# Nanobody design against a bacterial DUF2283 protein

A tryptophan is the most distinctive residue of this site on a bacterial DUF2283 domain-containing protein. It lies on a strand, among hydrophobic side chains and several glutamates. All structures and binding outcomes here come from models, not measurements.

Target, possibly one domain of the protein: METIRATIEWTPEIDRFVLWNDDLAGRAFVPEPFGDVTDNLLLELDEHEQETGRIVGVELAILEFDRWDDLPKLDLLWQLPGQEPLPLDELLRREQRRLRQQVARAASPA

Starting nanobody: QVQLQESGGGLVQPGGSLRLSCAASGTIIRTNSMGWYRQAPGKERELVASIIASGYTFYAESVEGRFTISRDNVKNTLYLQMNSLKPEDTAMYYCRDFRHDSWGQGTQVTVSS

Predicted starting complex, target first:
Amino acid sequence: METIRATIEWTPEIDRFVLWNDDLAGRAFVPEPFGDVTDNLLLELDEHEQETGRIVGVELAILEFDRWDDLPKLDLLWQLPGQEPLPLDELLRREQRRLRQQVARAASPA
Amino acid sequence: QVQLQESGGGLVQPGGSLRLSCAASGTIIRTNSMGWYRQAPGKERELVASIIASGYTFYAESVEGRFTISRDNVKNTLYLQMNSLKPEDTAMYYCRDFRHDSWGQGTQVTVSS
Repeated sequence: METIRATIEWTPEIDRFVLWNDDLAGRAFVPEPFGDVTDNLLLELDEHEQETGRIVGVELAILEFDRWDDLPKLDLLWQLPGQEPLPLDELLRREQRRLRQQVARAASPA
Repeated sequence: QVQLQESGGGLVQPGGSLRLSCAASGTIIRTNSMGWYRQAPGKERELVASIIASGYTFYAESVEGRFTISRDNVKNTLYLQMNSLKPEDTAMYYCRDFRHDSWGQGTQVTVSS
């Protein structure tokens, strides 16, 4: 199972969470939908606009974060800076837990 | 460095049309979430249209059906087609690259009879 370097692009203003494969930074891609309306795998293209089979990123709607559990299985470990490599589903479940905690704290300000 | 330069603003009569352009350098906008904001005098800057990395588009309710965001990957340019313009659309319009949190300088749109 391949380990890739990853970063999170968190853009709540436009309801976007993107997990980027930084080993493929700047590569051209096409979206492949999964799950709900705006959830996409971002599939790498080569210089001839042909799919290579590699994943540039995963794009998700933040407002639908409770549905991030229905994910495609990928044979990759995603490593965020300073953290252990994780499969996509485990990484996203951890991010869901963080989001649920943030929502709970916002409803109960100290 | 990412640079964004808007153009295409001007004075137009109500009901008219304009197309704004945002030429990008230092980034390839095909892969970036991008947006158009506007700011009228005395008001807060507001998001009016966005396009996400996958190509889906979103619009503020006040412009839905009248404005269209698009991009040209060959020219590396973001567009805002504005139709059926109203006086309340008068504002400074700004292009934003969300991936790099970069802004253009703005282009003025004035809708006046």

Numbering is sequential along each chain, without an antibody scheme. Initially, the binder's CDR1 touches target Phe29, CDR2 surrounds target Glu59, and CDR3 reaches target Glu9, Thr11, Glu13, Ile14 and Trp20. Each mutant is built on and compared with the current lead, the best design so far.

## 1. p.Phe98Met

Applied to the starting binder, p.Phe98Met is predicted to benefit binding. In CDR3, the ring packs against target Thr11 and Ile14, whereas methionine keeps only Thr11. Binder Phe58 picks up Ile14, binder Leu47 meets target Glu13, and binder Arg99 trades target Glu9 for a salt bridge with Asp22. Binder Arg96 loses its Glu13 salt bridge, and binder Ser54 its packing on target Asn40. The gain may reflect this wider resettling. The mutant becomes the current lead.

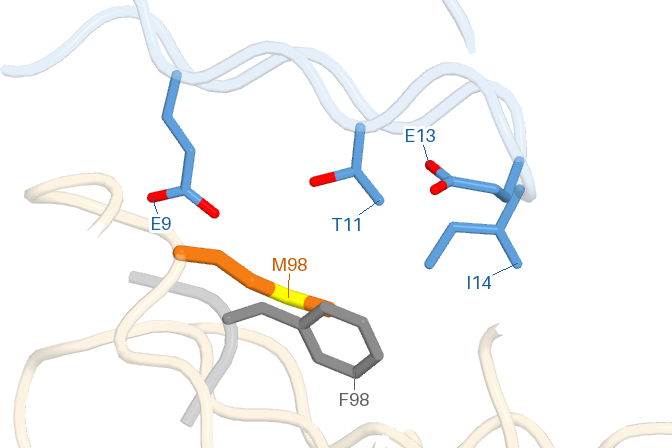
p.Phe98Met beside target Glu9, Thr11, Glu13 and Ile14, with the old side chain gray, the new one orange and target residues blue. These views use one predicted model apiece and draw its polar contacts as dashes; a bond that most other predictions lack is treated as absent in the text.

## 2. p.Ser54Phe

Under p.Ser54Phe, modelled binding is much worse. The CDR2 serine rests against target Pro31 and hydrogen-bonds to Glu59, while the mutant cannot be placed reliably. A bulky ring probably overcrowds this spot. The edit is dropped.

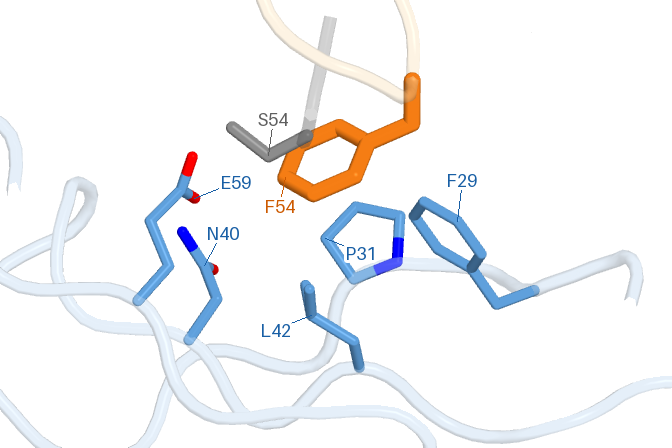
p.Ser54Phe near target Pro31, Asn40 and Glu59.

## 3. p.Ala53Pro

With p.Ala53Pro, predicted binding deteriorates sharply from the current lead. This CDR2 position keeps target Trp20 and adds Phe29, so lost packing there is not the explanation. Proline may distort the loop, and it lacks the backbone NH that could bond to target Glu59. Alanine stays.

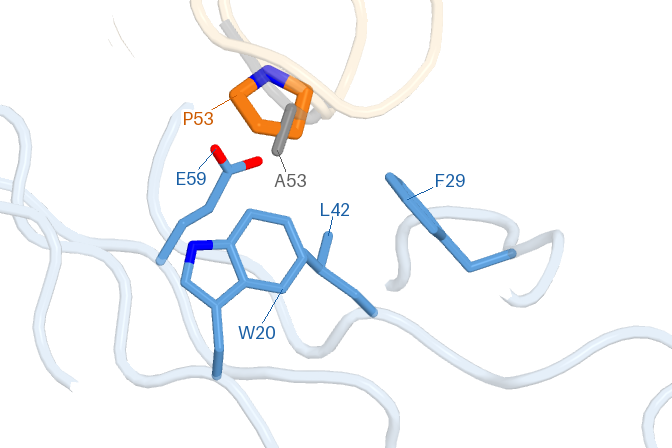
p.Ala53Pro among target Trp20, Phe29, Leu42 and Glu59.

## 4. p.Ser33Gln

The prediction for p.Ser33Gln is strongly affinity-reducing. The CDR1 serine hydrogen-bonds to target Glu9, and glutamine leaves no dependable model of the complex. Glutamine can also donate hydrogen bonds, so its length is the likelier problem. Serine is retained.

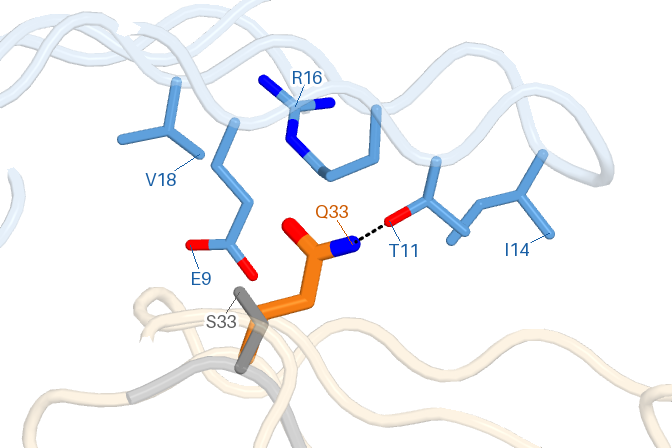
p.Ser33Gln near target Glu9, Ile14 and Arg16.

## 5. p.Ile28Ser, p.Ile52Thr, p.Phe58Tyr, p.Arg99Tyr

With p.Ile28Ser, p.Ile52Thr, p.Phe58Tyr and p.Arg99Tyr introduced, computed affinity falls steeply, and no clear binding mode emerges. In the current lead, Ile28 has no consistent contact, Ile52 packs on target Arg16 and Glu59, and Phe58 on target Ile14. Binder Arg99 lies against target Trp20 and pairs with Asp22, a salt bridge tyrosine cannot make. No single edit can be blamed, and none is kept.

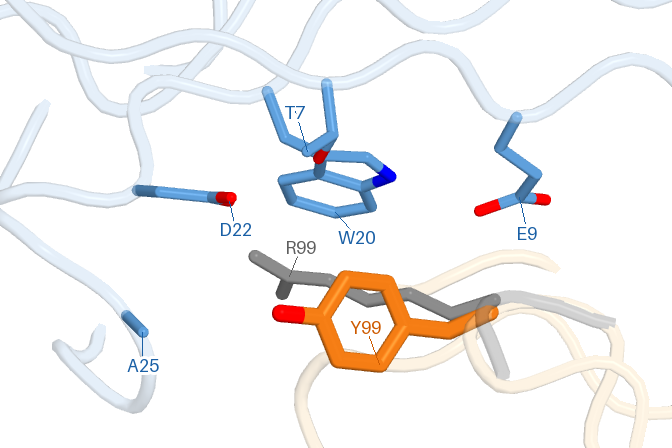
p.Arg99Tyr near target Glu9, Trp20 and Asp22, with the mutant laid onto the earlier design's pose.

## 6. p.Arg30Phe

Versus the current lead, the p.Arg30Phe mutant is predicted to be the stronger binder. The CDR1 arginine only grazes target Ala28, and phenylalanine finds no lasting partner, so contacts do not explain the gain. An effect on loop shape is possible. This mutant becomes the current lead.

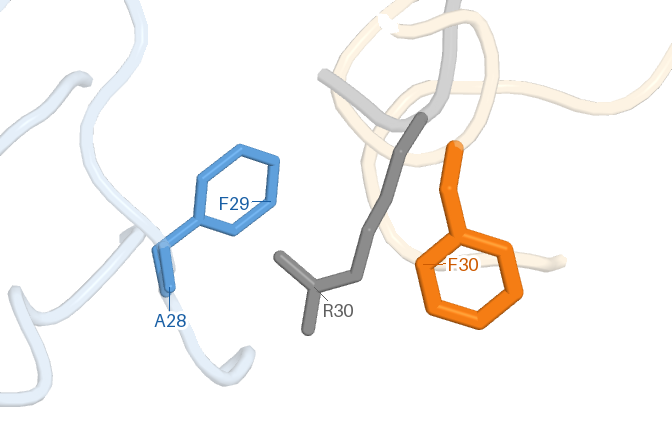
p.Arg30Phe beside target Ala28 and Phe29.

## 7. p.Thr31His, p.Ala53Ile, p.Ser54Gly, p.Met98Phe

Applied together, p.Thr31His, p.Ala53Ile, p.Ser54Gly and p.Met98Phe are predicted to benefit binding. Binder Ala53 packs only on target Trp20, but isoleucine also reaches Val18, Phe29, Leu42 and Glu59, a branched hydrocarbon settling into a largely nonpolar patch. Binder Gly54 gives up serine's contact with target Pro31 and its side-chain bond to Glu59, yet positions 53 and 54 both keep their backbone hydrogen bonds to that glutamate.

Binder His31 packs on target Phe29, as threonine does. The restored Phe98 covers target Thr11 and Ile14, displacing or replacing binder Phe58 on the latter. Binder Arg96 again pairs with target Glu13, which binder Leu47 leaves, and binder Ser33 loses its bond to target Glu9. The fuller hydrophobic packing plausibly helps, though no edit is tested alone. All four enter the current lead.

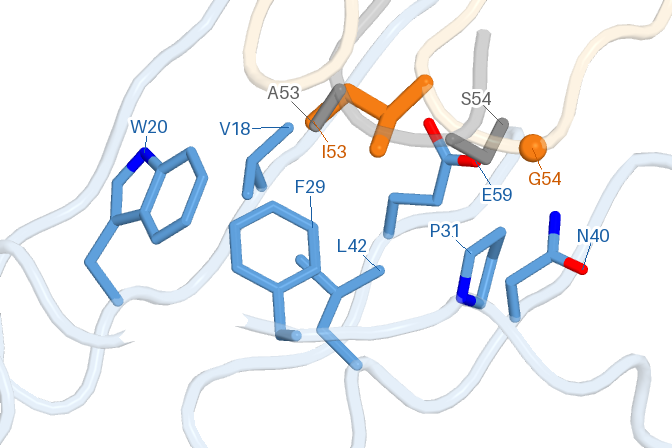
p.Ala53Ile and p.Ser54Gly among target Val18, Trp20, Phe29, Leu42 and Glu59.

## 8. p.Ser33Ala, p.Ile52Ser, p.Ile53Asn, p.Arg99Glu

Under p.Ser33Ala, p.Ile52Ser, p.Ile53Asn and p.Arg99Glu, predicted binding is far worse, with no trustworthy placement. Binder Ser33 has only marginal contacts to lose, but both CDR2 isoleucines turn polar, including the one in the hydrophobic patch. Glutamate at 99 would also put negative charge near target Glu9. Any of these could contribute, and the set is discarded.

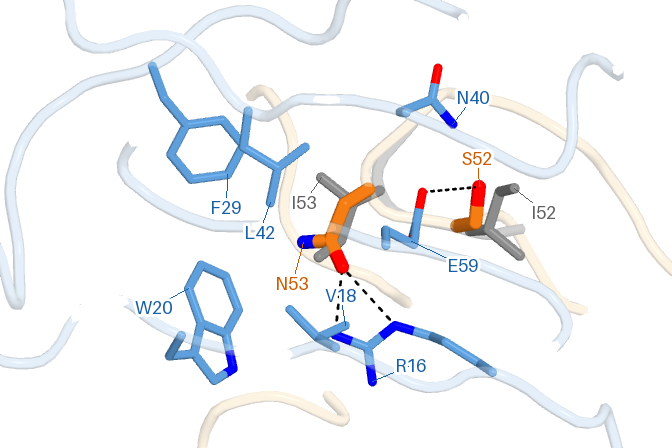
p.Ile53Asn and p.Ile52Ser near target Arg16, Val18, Trp20 and Glu59.

## 9. p.Arg99Asn

With p.Arg99Asn, modelled binding deteriorates from the current lead. The CDR3 arginine packs on target Glu9 and Trp20. Asparagine still touches Glu9 and gains a hydrogen bond to it, but loses the tryptophan. A long, positive side chain probably suits an aromatic ring beside an acid better. Arginine stays.

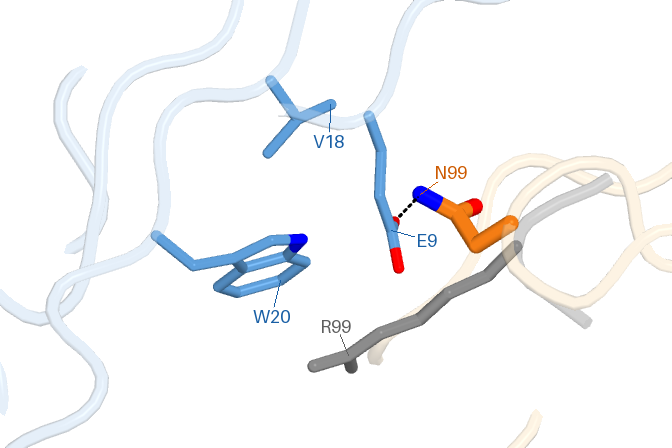
p.Arg99Asn beside target Glu9, Val18 and Trp20.

## 10. p.Ile52Phe

The prediction for p.Ile52Phe is strongly affinity-reducing. The CDR2 ring keeps isoleucine's contacts with target Arg16, Thr38 and Glu59 and adds Ile14. New hydrogen bonds join binder Ser33 to target Arg16 and binder Tyr37 to target Glu13. However, binder Ile53 loses target Val18, suggesting that the added bulk lifts its neighbour partly out of the hydrophobic patch. The edit is dropped.

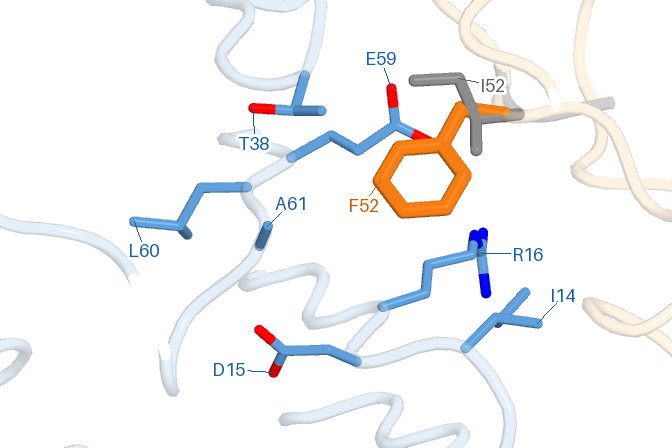
p.Ile52Phe among target Ile14, Arg16, Thr38 and Glu59.

## 11. p.Ser33Thr, p.Ile52Ala, p.Tyr56Phe, p.Phe98Arg

With p.Ser33Thr, p.Ile52Ala, p.Tyr56Phe and p.Phe98Arg introduced, predicted affinity falls heavily and the binder's position becomes uncertain. Alanine shortens the side chain lying against target Arg16, Thr38 and Glu59, while arginine brings charge to target Thr11 and Ile14. The other edits are milder: a methyl added at 33, and a hydroxyl removed from the ring on target Val37 and Thr38. Their effects cannot be separated, and the current lead stands.

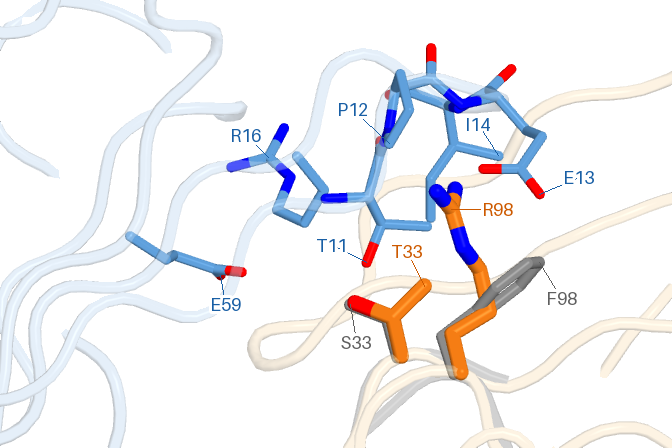
p.Phe98Arg and p.Ser33Thr near target Thr11, Ile14 and Arg16, with the mutant laid onto the earlier design's pose.

## 12. p.His31Tyr, p.Ser33Pro, p.Ser50Arg, p.Phe98Leu

Versus the current lead, the mutant with p.His31Tyr, p.Ser33Pro, p.Ser50Arg and p.Phe98Leu is expected to be a much weaker binder, and yields no reliable complex. Tyrosine enlarges the ring on target Phe29, and leucine removes the one on target Thr11 and Ile14. Both binder serines only brush the target, but proline could bend CDR1 and arginine could crowd target Ile14. The cause is unresolved, and none is kept.

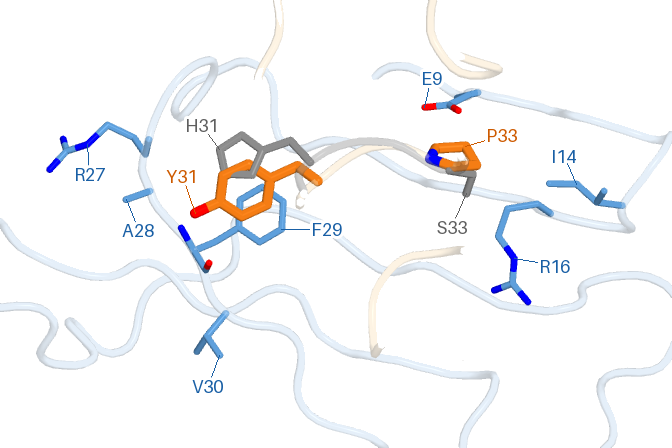
p.His31Tyr and p.Ser33Pro near target Ile14, Arg16 and Phe29, with the mutant laid onto the earlier design's pose.

## 13. p.Arg99Ser

Applied to this binder, p.Arg99Ser is predicted to be detrimental to binding. Serine hydrogen-bonds to target Glu9 but loses arginine's packing on both Glu9 and Trp20. As with asparagine, a new hydrogen bond apparently cannot replace reach and charge. Arginine is retained.

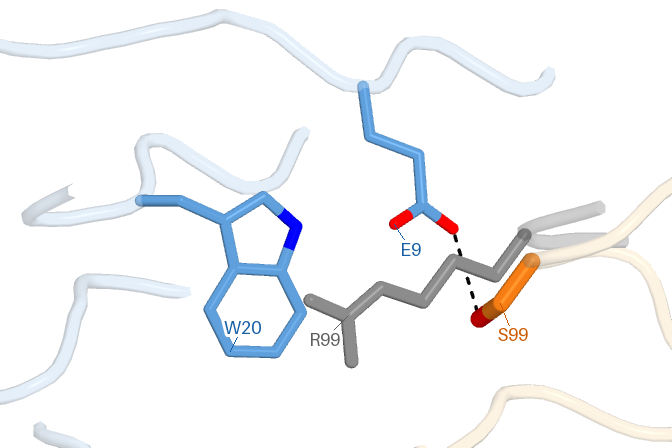
p.Arg99Ser beside target Glu9 and Trp20.

## 14. p.Phe30Pro, p.Ser33Thr, p.Ile52Tyr, p.Arg99Ala

Under p.Phe30Pro, p.Ser33Thr, p.Ile52Tyr and p.Arg99Ala, computed binding is much worse, and the pose is unresolved. Binder Phe30 and Ser33 touch the target only lightly, though replacing them could reshape CDR1. A ring at 52 and a short side chain at 99 each resemble an edit that is unfavorable alone, so both are suspects. The set is dropped.

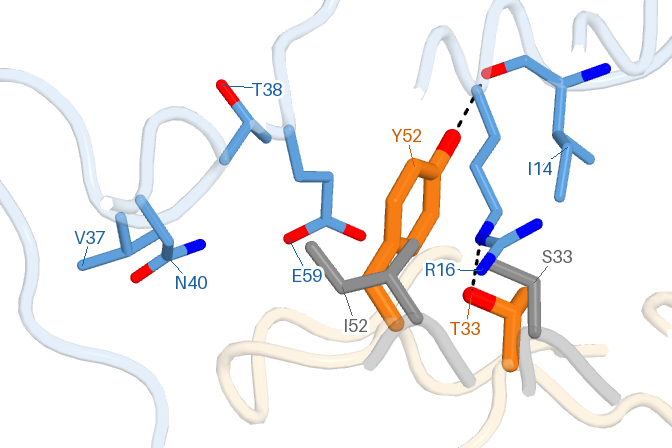
p.Ile52Tyr and p.Ser33Thr near target Arg16, Thr38 and Glu59.

## 15. p.Gly54Asn

With p.Gly54Asn, predicted binding deteriorates sharply from the current lead. Asparagine packs on target Pro31 and Asn40 and hydrogen-bonds to Asn40 and the Val37 backbone, but glycine's backbone bond to Glu59 disappears. Binder Ile52 also loses target Glu59, and binder Ile53 loses target Val18. The larger residue seems to shift CDR2 off its seat, so glycine stays.

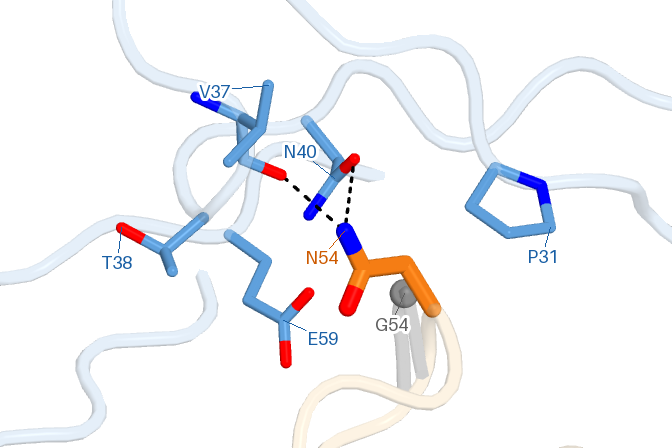
p.Gly54Asn among target Pro31, Val37, Asn40 and Glu59.

## 16. p.His31Ser, p.Ile52Thr, p.Ile53Ala, p.Tyr56Arg

The prediction for p.His31Ser, p.Ile52Thr, p.Ile53Ala and p.Tyr56Arg together is strongly affinity-reducing, with no credible bound arrangement. The first three shrink side chains that pack on target Phe29, Arg16 and the Trp20 patch, respectively. The fourth replaces the ring on target Val37 and Thr38 with a flexible, charged chain. Cumulative loss of packing is a plausible cause, and none is carried forward.

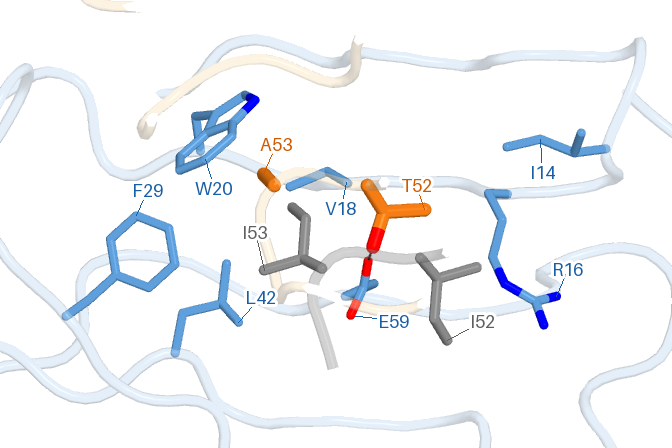
p.Ile53Ala and p.Ile52Thr near target Arg16, Val18, Trp20 and Glu59.

## What the target wants

The best design is mutant 7, with a confidently modelled interface and far better predicted binding than the start. Its net edits are p.Arg30Phe, p.Thr31His, p.Ala53Ile and p.Ser54Gly.

Final nanobody: QVQLQESGGGLVQPGGSLRLSCAASGTIIFHNSMGWYRQAPGKERELVASIIIGGYTFYAESVEGRFTISRDNVKNTLYLQMNSLKPEDTAMYYCRDFRHDSWGQGTQVTVSS

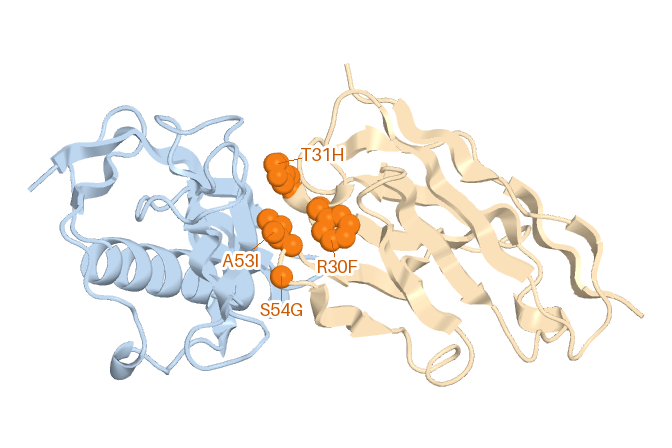
The final complex, with the target pale blue, the binder pale orange and side chains that differ from the start as orange spheres.

The predictions favor a closely fitted CDR2: isoleucine at 52 against target Arg16, Thr38 and Glu59, a branched hydrophobe at 53 on target Val18, Trp20, Phe29 and Leu42, and a very small residue at 54. The backbone at 53 and 54 hydrogen-bonds to target Glu59.

Around this core, binder His31 meets target Phe29, and binder Tyr56 covers target Val37 and Thr38. In CDR3, the models favor a hydrophobe at 98 by target Thr11 and a long, positive arginine at 99 across target Glu9 and Trp20, while binder Arg96 pairs with target Glu13. Phenylalanine at 30 is favored without an evident contact.

The predictions disfavor an aromatic ring at 52, proline at 53, residues larger than serine at 54, glutamine at 33 and short polar residues at 99. Added contacts do not appear to compensate when CDR2 slips from the hydrophobic patch or Glu59.